Student: The target is a dipeptidase from Treponema phagedenis: MELQRYRYEDTEKNANLPKNKDVRAIGVSSSMECHILQLKDNLPKEVGGIIWMAMANAEHSVYLPFYGNINDTFPAYKIADDTYTPESFYWTMRDLNVKSALNREKYGKNVRAYWNSYEQQLLQTQADRDQHLIQTYKKSGKDAAADYATKIGIEISKDAFTKATQITKELTTYIFGDDAKPKKSDFAPSFMKVEKKK

The starting design is an 89-residue minibinder: MDSFELNERVRERLGPGTDLFPIIKVDLDDPPPQGILYVLTYRDQNLRVVIASEDLDDLPNADIEVTGDDIDPADVDRIVAAIDEVLNA

Backbone model:
């Protein structure tokens, strides 16, 4: 199962809708966020499902999962300044998107590849998180399940925000260096392995 | 053993207020090539725990790494030992 990224160039000719009942795209945000609703029949009714949310343009952003019963979010989501600040999740992802889009191949390719890998790793762990939530609900009730769901959303968000901040710093440094003297290799996040063709 | 049972048994050894839960699968540079990142709440600290194995369904020989800001090395040793005991029980 893969989370979809919009291809703005191909939207007019791509008539195939997703047929996977577990994943459904519900909208594309042009300015603030994008999200996908994942319906899960095996979760308690109080949870509902999972909202996968990407701040700003999804092209160079990451979808993160939130259960429907959460009651709080990671603090960087709560910063609503009209002025740029690196402490804001939105501004960090917008910054990364704008810089990546300056050269989608040289700057953006490995940003997109990294976030695709991050999303796949989240999907591969989804069953473990779901089962932990279900067992918490069964053993300790709905309030304990909501606390767990809230904690997991905050901790995933914290991990992703730390990485997004670091990638943005590294890309910014790369762009300034590339402007001064063109680099031979495409940008890649330092914590990502990029295999070179022999 | 699922992550809920792992959490319960680890809490039995490390005391009340302990809470261990899975976050994301990770790819590792050195063997074993894969693991799961957990967050562990321990004595009001949130710590990162990576449990790595060649087979994530069979953990008796898992490598356990605990990291955190300003964590006491004695606490690291205690946490690793507790998780290892649960995984090998």
């Amino acid at each position: 199962m893969e989370l979809q990224r919009y291809r703005y160039e191909d939207t007019e000719k791509n008539a195939n809708l997703p047929k996977n009942k577990d994943v459904r795209a519900i909208g594309v945000s042009s300015s603030m966020e994008c999200h996908i609703l994942q319906l899960k029949d095996n979760l308690p009714k109080e949870v509902g499902g999972i909202i996968w949310m990407a701040m700003a343009n999804a092209e160079h952003s990451v979808y993160l999962p939130f259960y429907g019963n959460i009651n709080d979010t990671f603090p960087a989501y709560k910063i609503a300044d009209d002025t740029y600040t690196p402490e804001s999740f939105y501004w960090t992802m917008r910054d990364l998107n704008v810089k990546s889009a300056l050269n989608r191949e040289k700057y953006g390719k490995n940003v997109r590849a990294y976030w695709n890998s991050y999303e796949q790793q989240l999907l591969q762990t989804q069953a473990d998180r779901d089962q932990h939530l279900i067992q918490t609900y069964k053993k300790s009730g709905k309030d304990a399940a909501a606390d767990y769901a809230t904690k997991i959303g905050i901790e995933i968000s914290k991990d992703a925000f730390t990485k997004a901040t670091q990638i943005t710093k590294e890309l910014t440094t790369y762009i300034f260096g590339d402007d001064a003297k063109p680099k031979k290799s495409d940008f890649a996040p330092s914590f990502m392995k990029v295999e070179k063709k022999k | 053993m699922d992550s809920f049972e792992l959490n319960e048994r680890v809490r039995e050894r490390l005391g009340p207020g302990t809470d261990l839960f899975p976050i994301i699968k990770v790819d590792l540079d050195d063997p074993p090539p894969q693991g799961i990142l957990y967050v562990l709440t321990y004595r009001d600290q949130n710590l990162r725990v990576v449990i790595a194995s060649e087979d994530l369904d069979d953990l008796p020989n898992a490598d356990i790494e605990v990291t955190g800001d300003d964590i006491d090395p004695a606490d690291v040793d205690r946490i690793v030992a507790a998780i290892d005991e649960v995984l090998n029980a």

Where do they meet?

Tutor: The binder lays its first helix and several strands against the target's helices, which mix hydrophobic patches with charged side chains. Every residue we number above 100 is the target's; the others are the binder's. All structures and binding changes here come from a model's predictions, not from measurements.

Student: The first round pairs P22I with L37I. Binder P22 rests against target D128, R129 and H132, while L37 grazes D159. Do these replacements weaken binding?

Tutor: Yes, predicted binding falls sharply, and the model cannot place the binder reliably. Either replacement could be responsible.

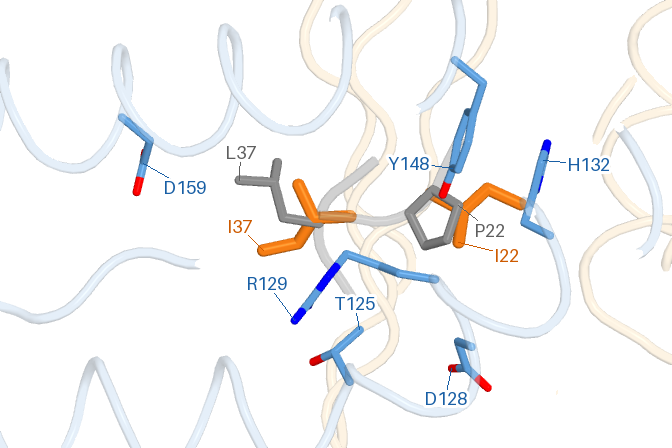
P22I and L37I overlaid on the earlier pose, with old side chains gray, new ones orange, and target residues including R129, H132 and D159 blue. Here and below, any dashes link polar atoms that lie close in one sampled model; only those that persist from model to model count as bonds in the text.

Student: P22Y changes that proline alone. True or false: it binds about as well as the start?

Tutor: False; it is predicted to bind far worse, with no dependable placement. The space beside H132 may suit a compact ring better than a bulky side chain.

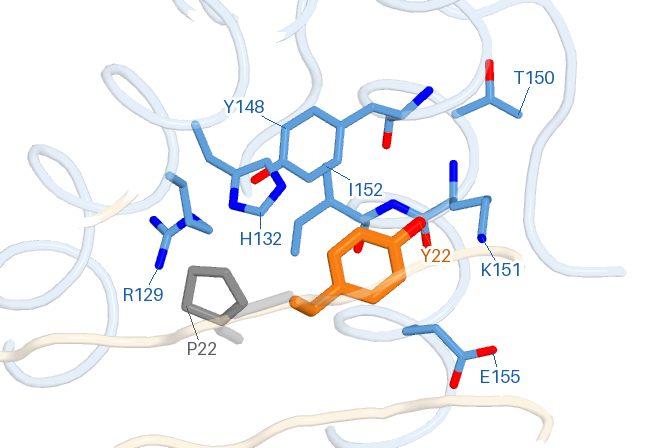
P22Y overlaid on the earlier pose, with target R129, H132 and Y148.

Student: F21, on the first strand, lies against Y148, K151, I152 and E155. Does F21K improve the fit?

Tutor: No, modelled binding is much worse, and no clear arrangement emerges. A charge is probably unwelcome against hydrophobic Y148 and I152, especially a positive one beside K151.

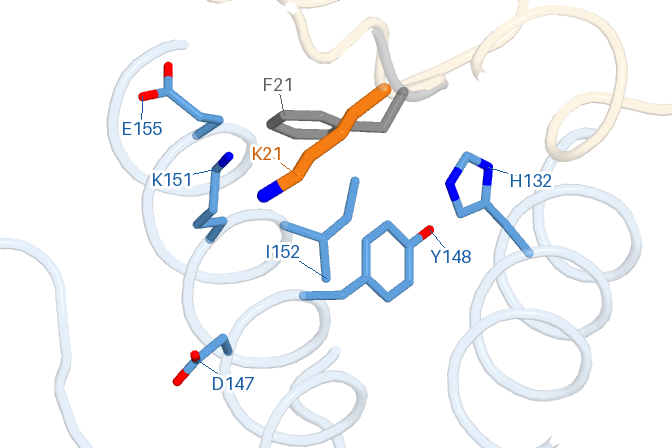
F21K overlaid on the earlier pose, with target Y148, K151 and I152.

Student: D2, in a loop, brushes Q131, and F4, in the first helix, meets H132, Q135 and K139. Is binding preserved, improved or reduced after D2E with F4V?

Tutor: Reduced, in the prediction. E2 sits near the like-charged D128, and V4 touches Q131, H132 and Q135 but misses K139. Repulsion or the lost ring may outweigh the contacts that neighbouring S3 gains.

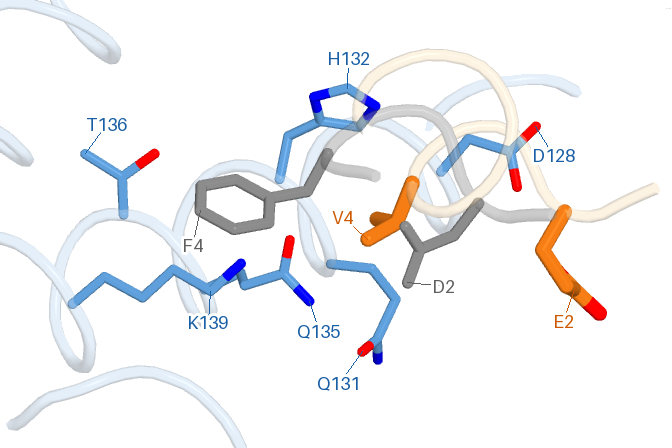
D2E and F4V with target D128, Q131, H132, Q135 and K139.

Student: K25, on the first strand, leans on Q121 and hydrogen-bonds to Q124. Does K25D bind more tightly or more loosely than the start?

Tutor: Far more loosely, the model predicts, and its position is uncertain. Aspartate may be too short to replace lysine's contacts, and it brings negative charge toward D128.

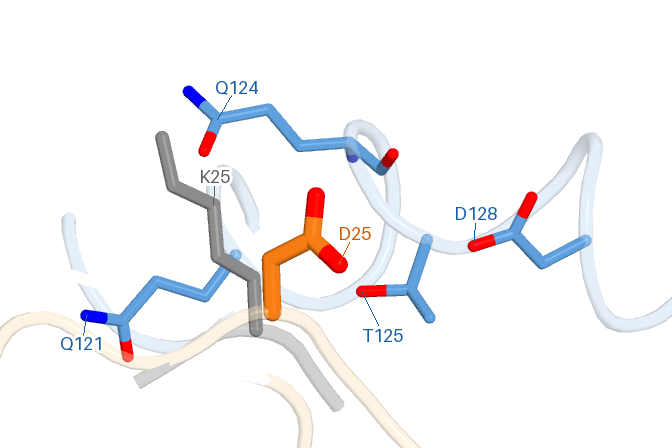
K25D overlaid on the earlier pose, with target Q121, Q124 and D128.

Student: Helix residue E8 forms a salt bridge with K139; I36, on the second strand, has no lasting target contact. Imagine changing only these, to E8D and I36S. How would affinity compare?

Tutor: Expected affinity is much lower, with no trustworthy complex. The shorter acid might miss K139, or serine might undermine the binder's fold.

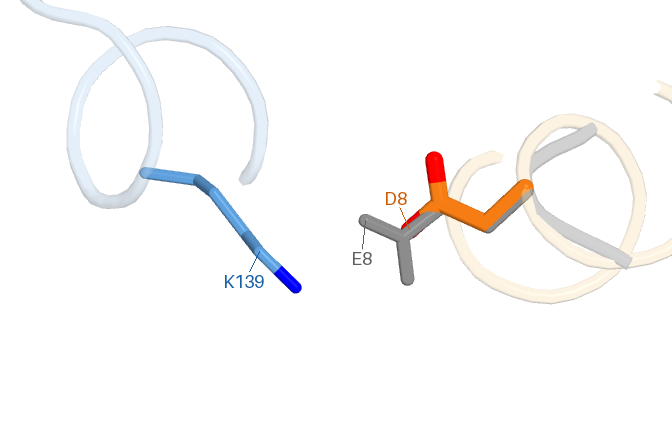
E8D overlaid on the earlier pose, with target K139.

Student: L20, on the first strand, only skims H132. Does L20N weaken binding?

Tutor: Yes, greatly, in a prediction that leaves the placement unresolved. So slight a contact does not explain the loss.

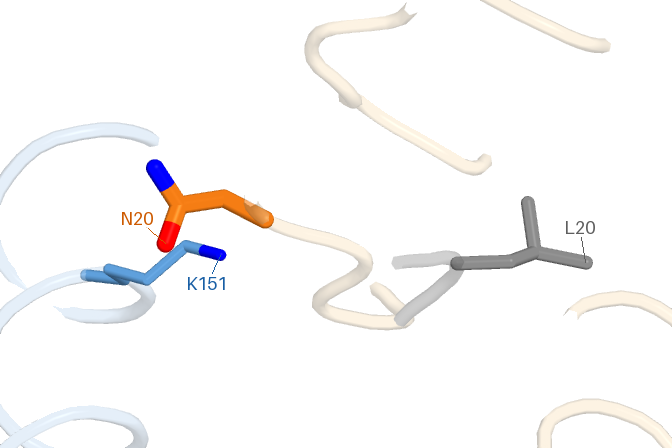
L20N overlaid on the earlier pose, with target K151.

Student: T41, on the second strand, grazes K151. R48, on the third, forms a salt bridge with D159 near the positive K163. True or false: T41L with R48E leaves binding about equal?

Tutor: False; computed binding is far worse, without a reliable pose. Glutamate could repel D159, though T41L may contribute too.

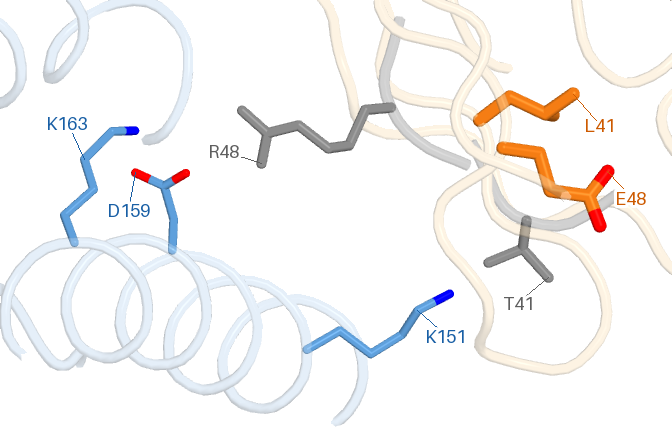
T41L and R48E overlaid on the earlier pose, with target K151, D159 and K163.

Student: S3, in the first helix, hydrogen-bonds to H132. Does S3L improve complementarity?

Tutor: No, predicted binding worsens steeply, and the new contacts are uncertain. Leucine's side chain cannot make that hydrogen bond and may crowd the spot.

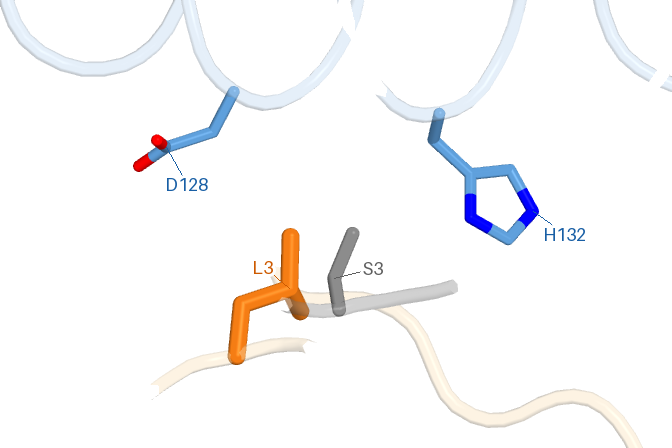
S3L with target D128 and H132.

Student: F21D changes the ring lying against Y148 and I152, and V39A trims a second-strand contact with E155. Is binding preserved, improved or reduced?

Tutor: Greatly reduced, by the model's estimate. D21 keeps Y148 and forms a salt bridge with K151, but loses I152 and E155. A39 still touches E155, while K25 no longer nestles against Q124. The new bridge probably cannot repay the lost hydrophobic packing, though the two replacements' effects are not separated.

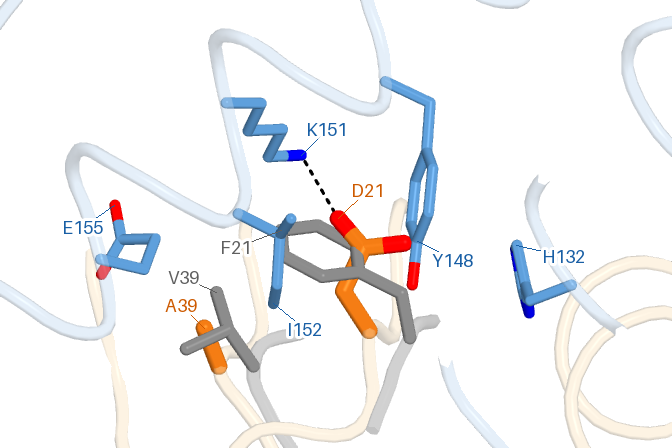
F21D and V39A with target Y148, K151, I152 and E155.

Student: R48Y replaces only the arginine paired with D159. Is binding tighter or looser?

Tutor: Looser, as modelled. Tyrosine merely brushes E155 and K158, and P22 loses contact with H132. The salt bridge seems worth having despite nearby K163.

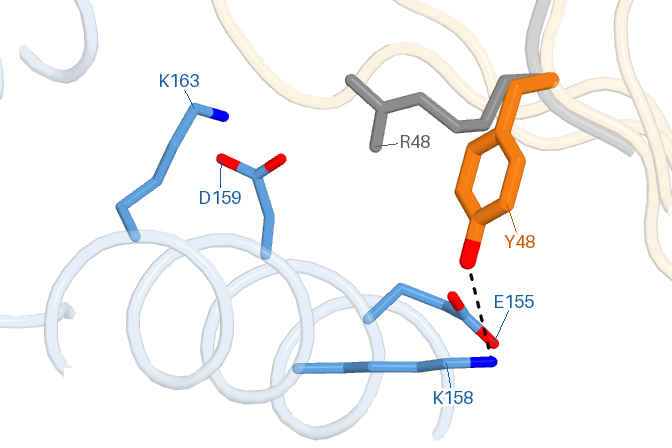
R48Y with target E155, K158, D159 and K163.

Student: I24, on the first strand, sits against Y118, Q121 and L122, while L37 just reaches D159. Imagine I24V with L37R. How would affinity compare?

Tutor: Predicted affinity is far lower, with no convincing placement. Valine may underfill the patch, or arginine may disturb the second strand. The start remains the best design so far.

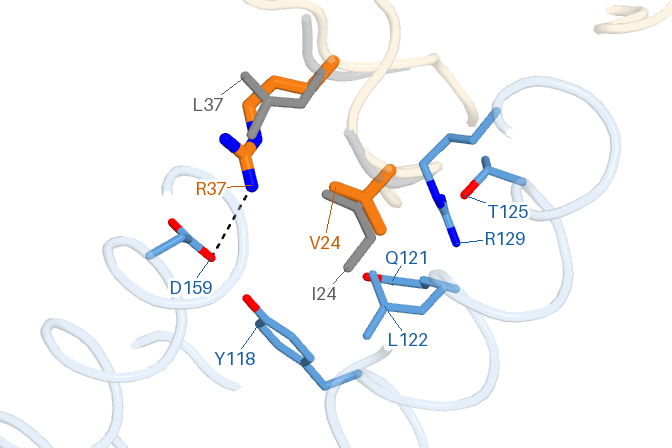
I24V and L37R with target Y118, Q121, L122 and D159.

Student: I23, on the first strand, touches I156 and hydrogen-bonds to R129 through its backbone. Loop residue P31 has no consistent target contact. Does I23L with P31A weaken binding?

Tutor: No, it strengthens predicted binding, and both replacements carry forward. L23 keeps those contacts and adds I152 and E155, while A31 makes no steady contact. Leucine's different branching may fit this helix better, but an effect of the loop cannot be excluded.

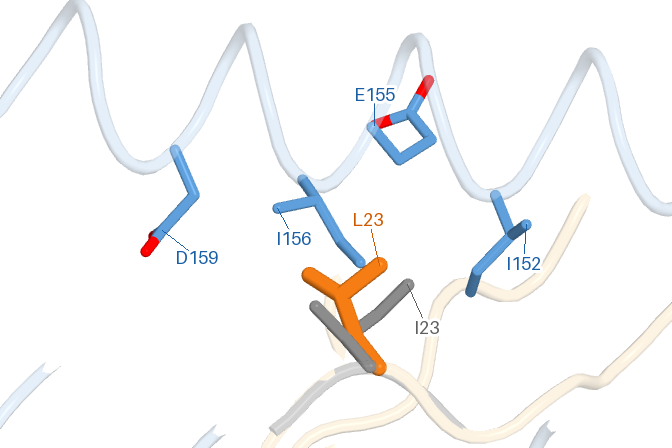
I23L with target I152, E155 and I156.

Student: L23Y replaces that new leucine, and I24R the isoleucine against Y118, Q121 and L122. True or false: this variant and the best design so far bind about equally?

Tutor: False; it is expected to bind far worse, and its pose is unclear. Tyrosine may be too bulky, or arginine's charge may sit poorly by L122. Neither is kept.

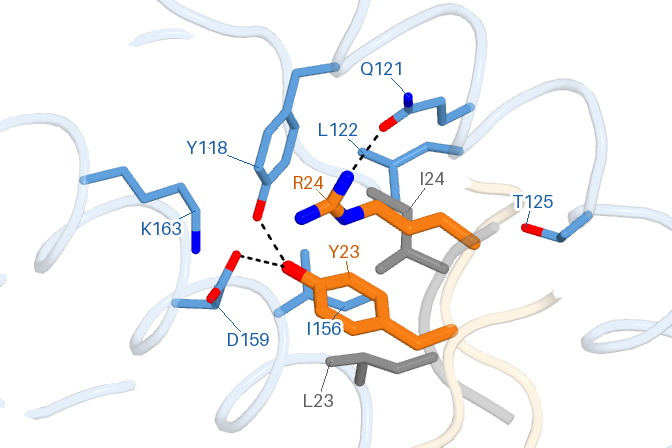
L23Y and I24R overlaid on the earlier pose, with target Y118, L122 and I156.

Student: Take the design carrying I23L and P31A, where F21 meets Y148, K151, I152 and E155. Does F21L improve complementarity?

Tutor: Yes, modelled binding improves, and the replacement stays. L21 keeps Y148, K151 and I152, trading E155 for H132. S3 gains hydrogen bonds to D128 and V39 reaches K151, although D19 loses its salt bridge with K151. Unlike lysine or aspartate, leucine keeps the position hydrophobic, and being smaller than phenylalanine may let the binder settle better.

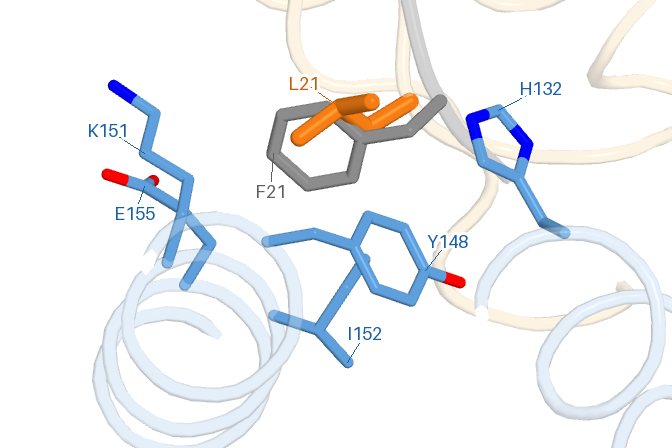
F21L with target H132, Y148, K151, I152 and E155.

Student: Which design is best overall?

Tutor: The one with F21L, I23L and P31A, which has a confidently modelled interface and is predicted to bind far better than the start: MDSFELNERVRERLGPGTDLLPLIKVDLDDAPPQGILYVLTYRDQNLRVVIASEDLDDLPNADIEVTGDDIDPADVDRIVAAIDEVLNA

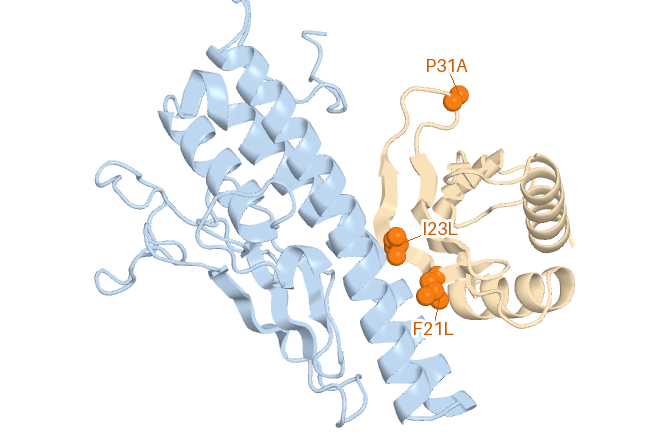
The final complex, with the target pale blue, the binder pale orange, and the side chains from F21L, I23L and P31A as orange spheres.

Student: What does this target want from a binder?

Tutor: The predictions favor a hydrophobic first strand with moderately sized side chains: leucine at 21 against Y148 and I152, proline at 22 by H132, leucine at 23 against I156 with its backbone bonded to R129, and isoleucine at 24 against Y118 and L122.

Around that strand, they favor matched polar partners: small S3 for D128 and H132, E8 for K139, long K25 for Q124, and positive R48 for D159. The ring of F4 adds packing from H132 to K139.

They disfavor charge at 21 or 24, bulk at 3 or 22, tyrosine at 23, an acid at 25, asparagine at 20, and losing the arginine at 48. The lessons for 4, 8, 23 and 24 are less certain, because those positions change only in paired replacements.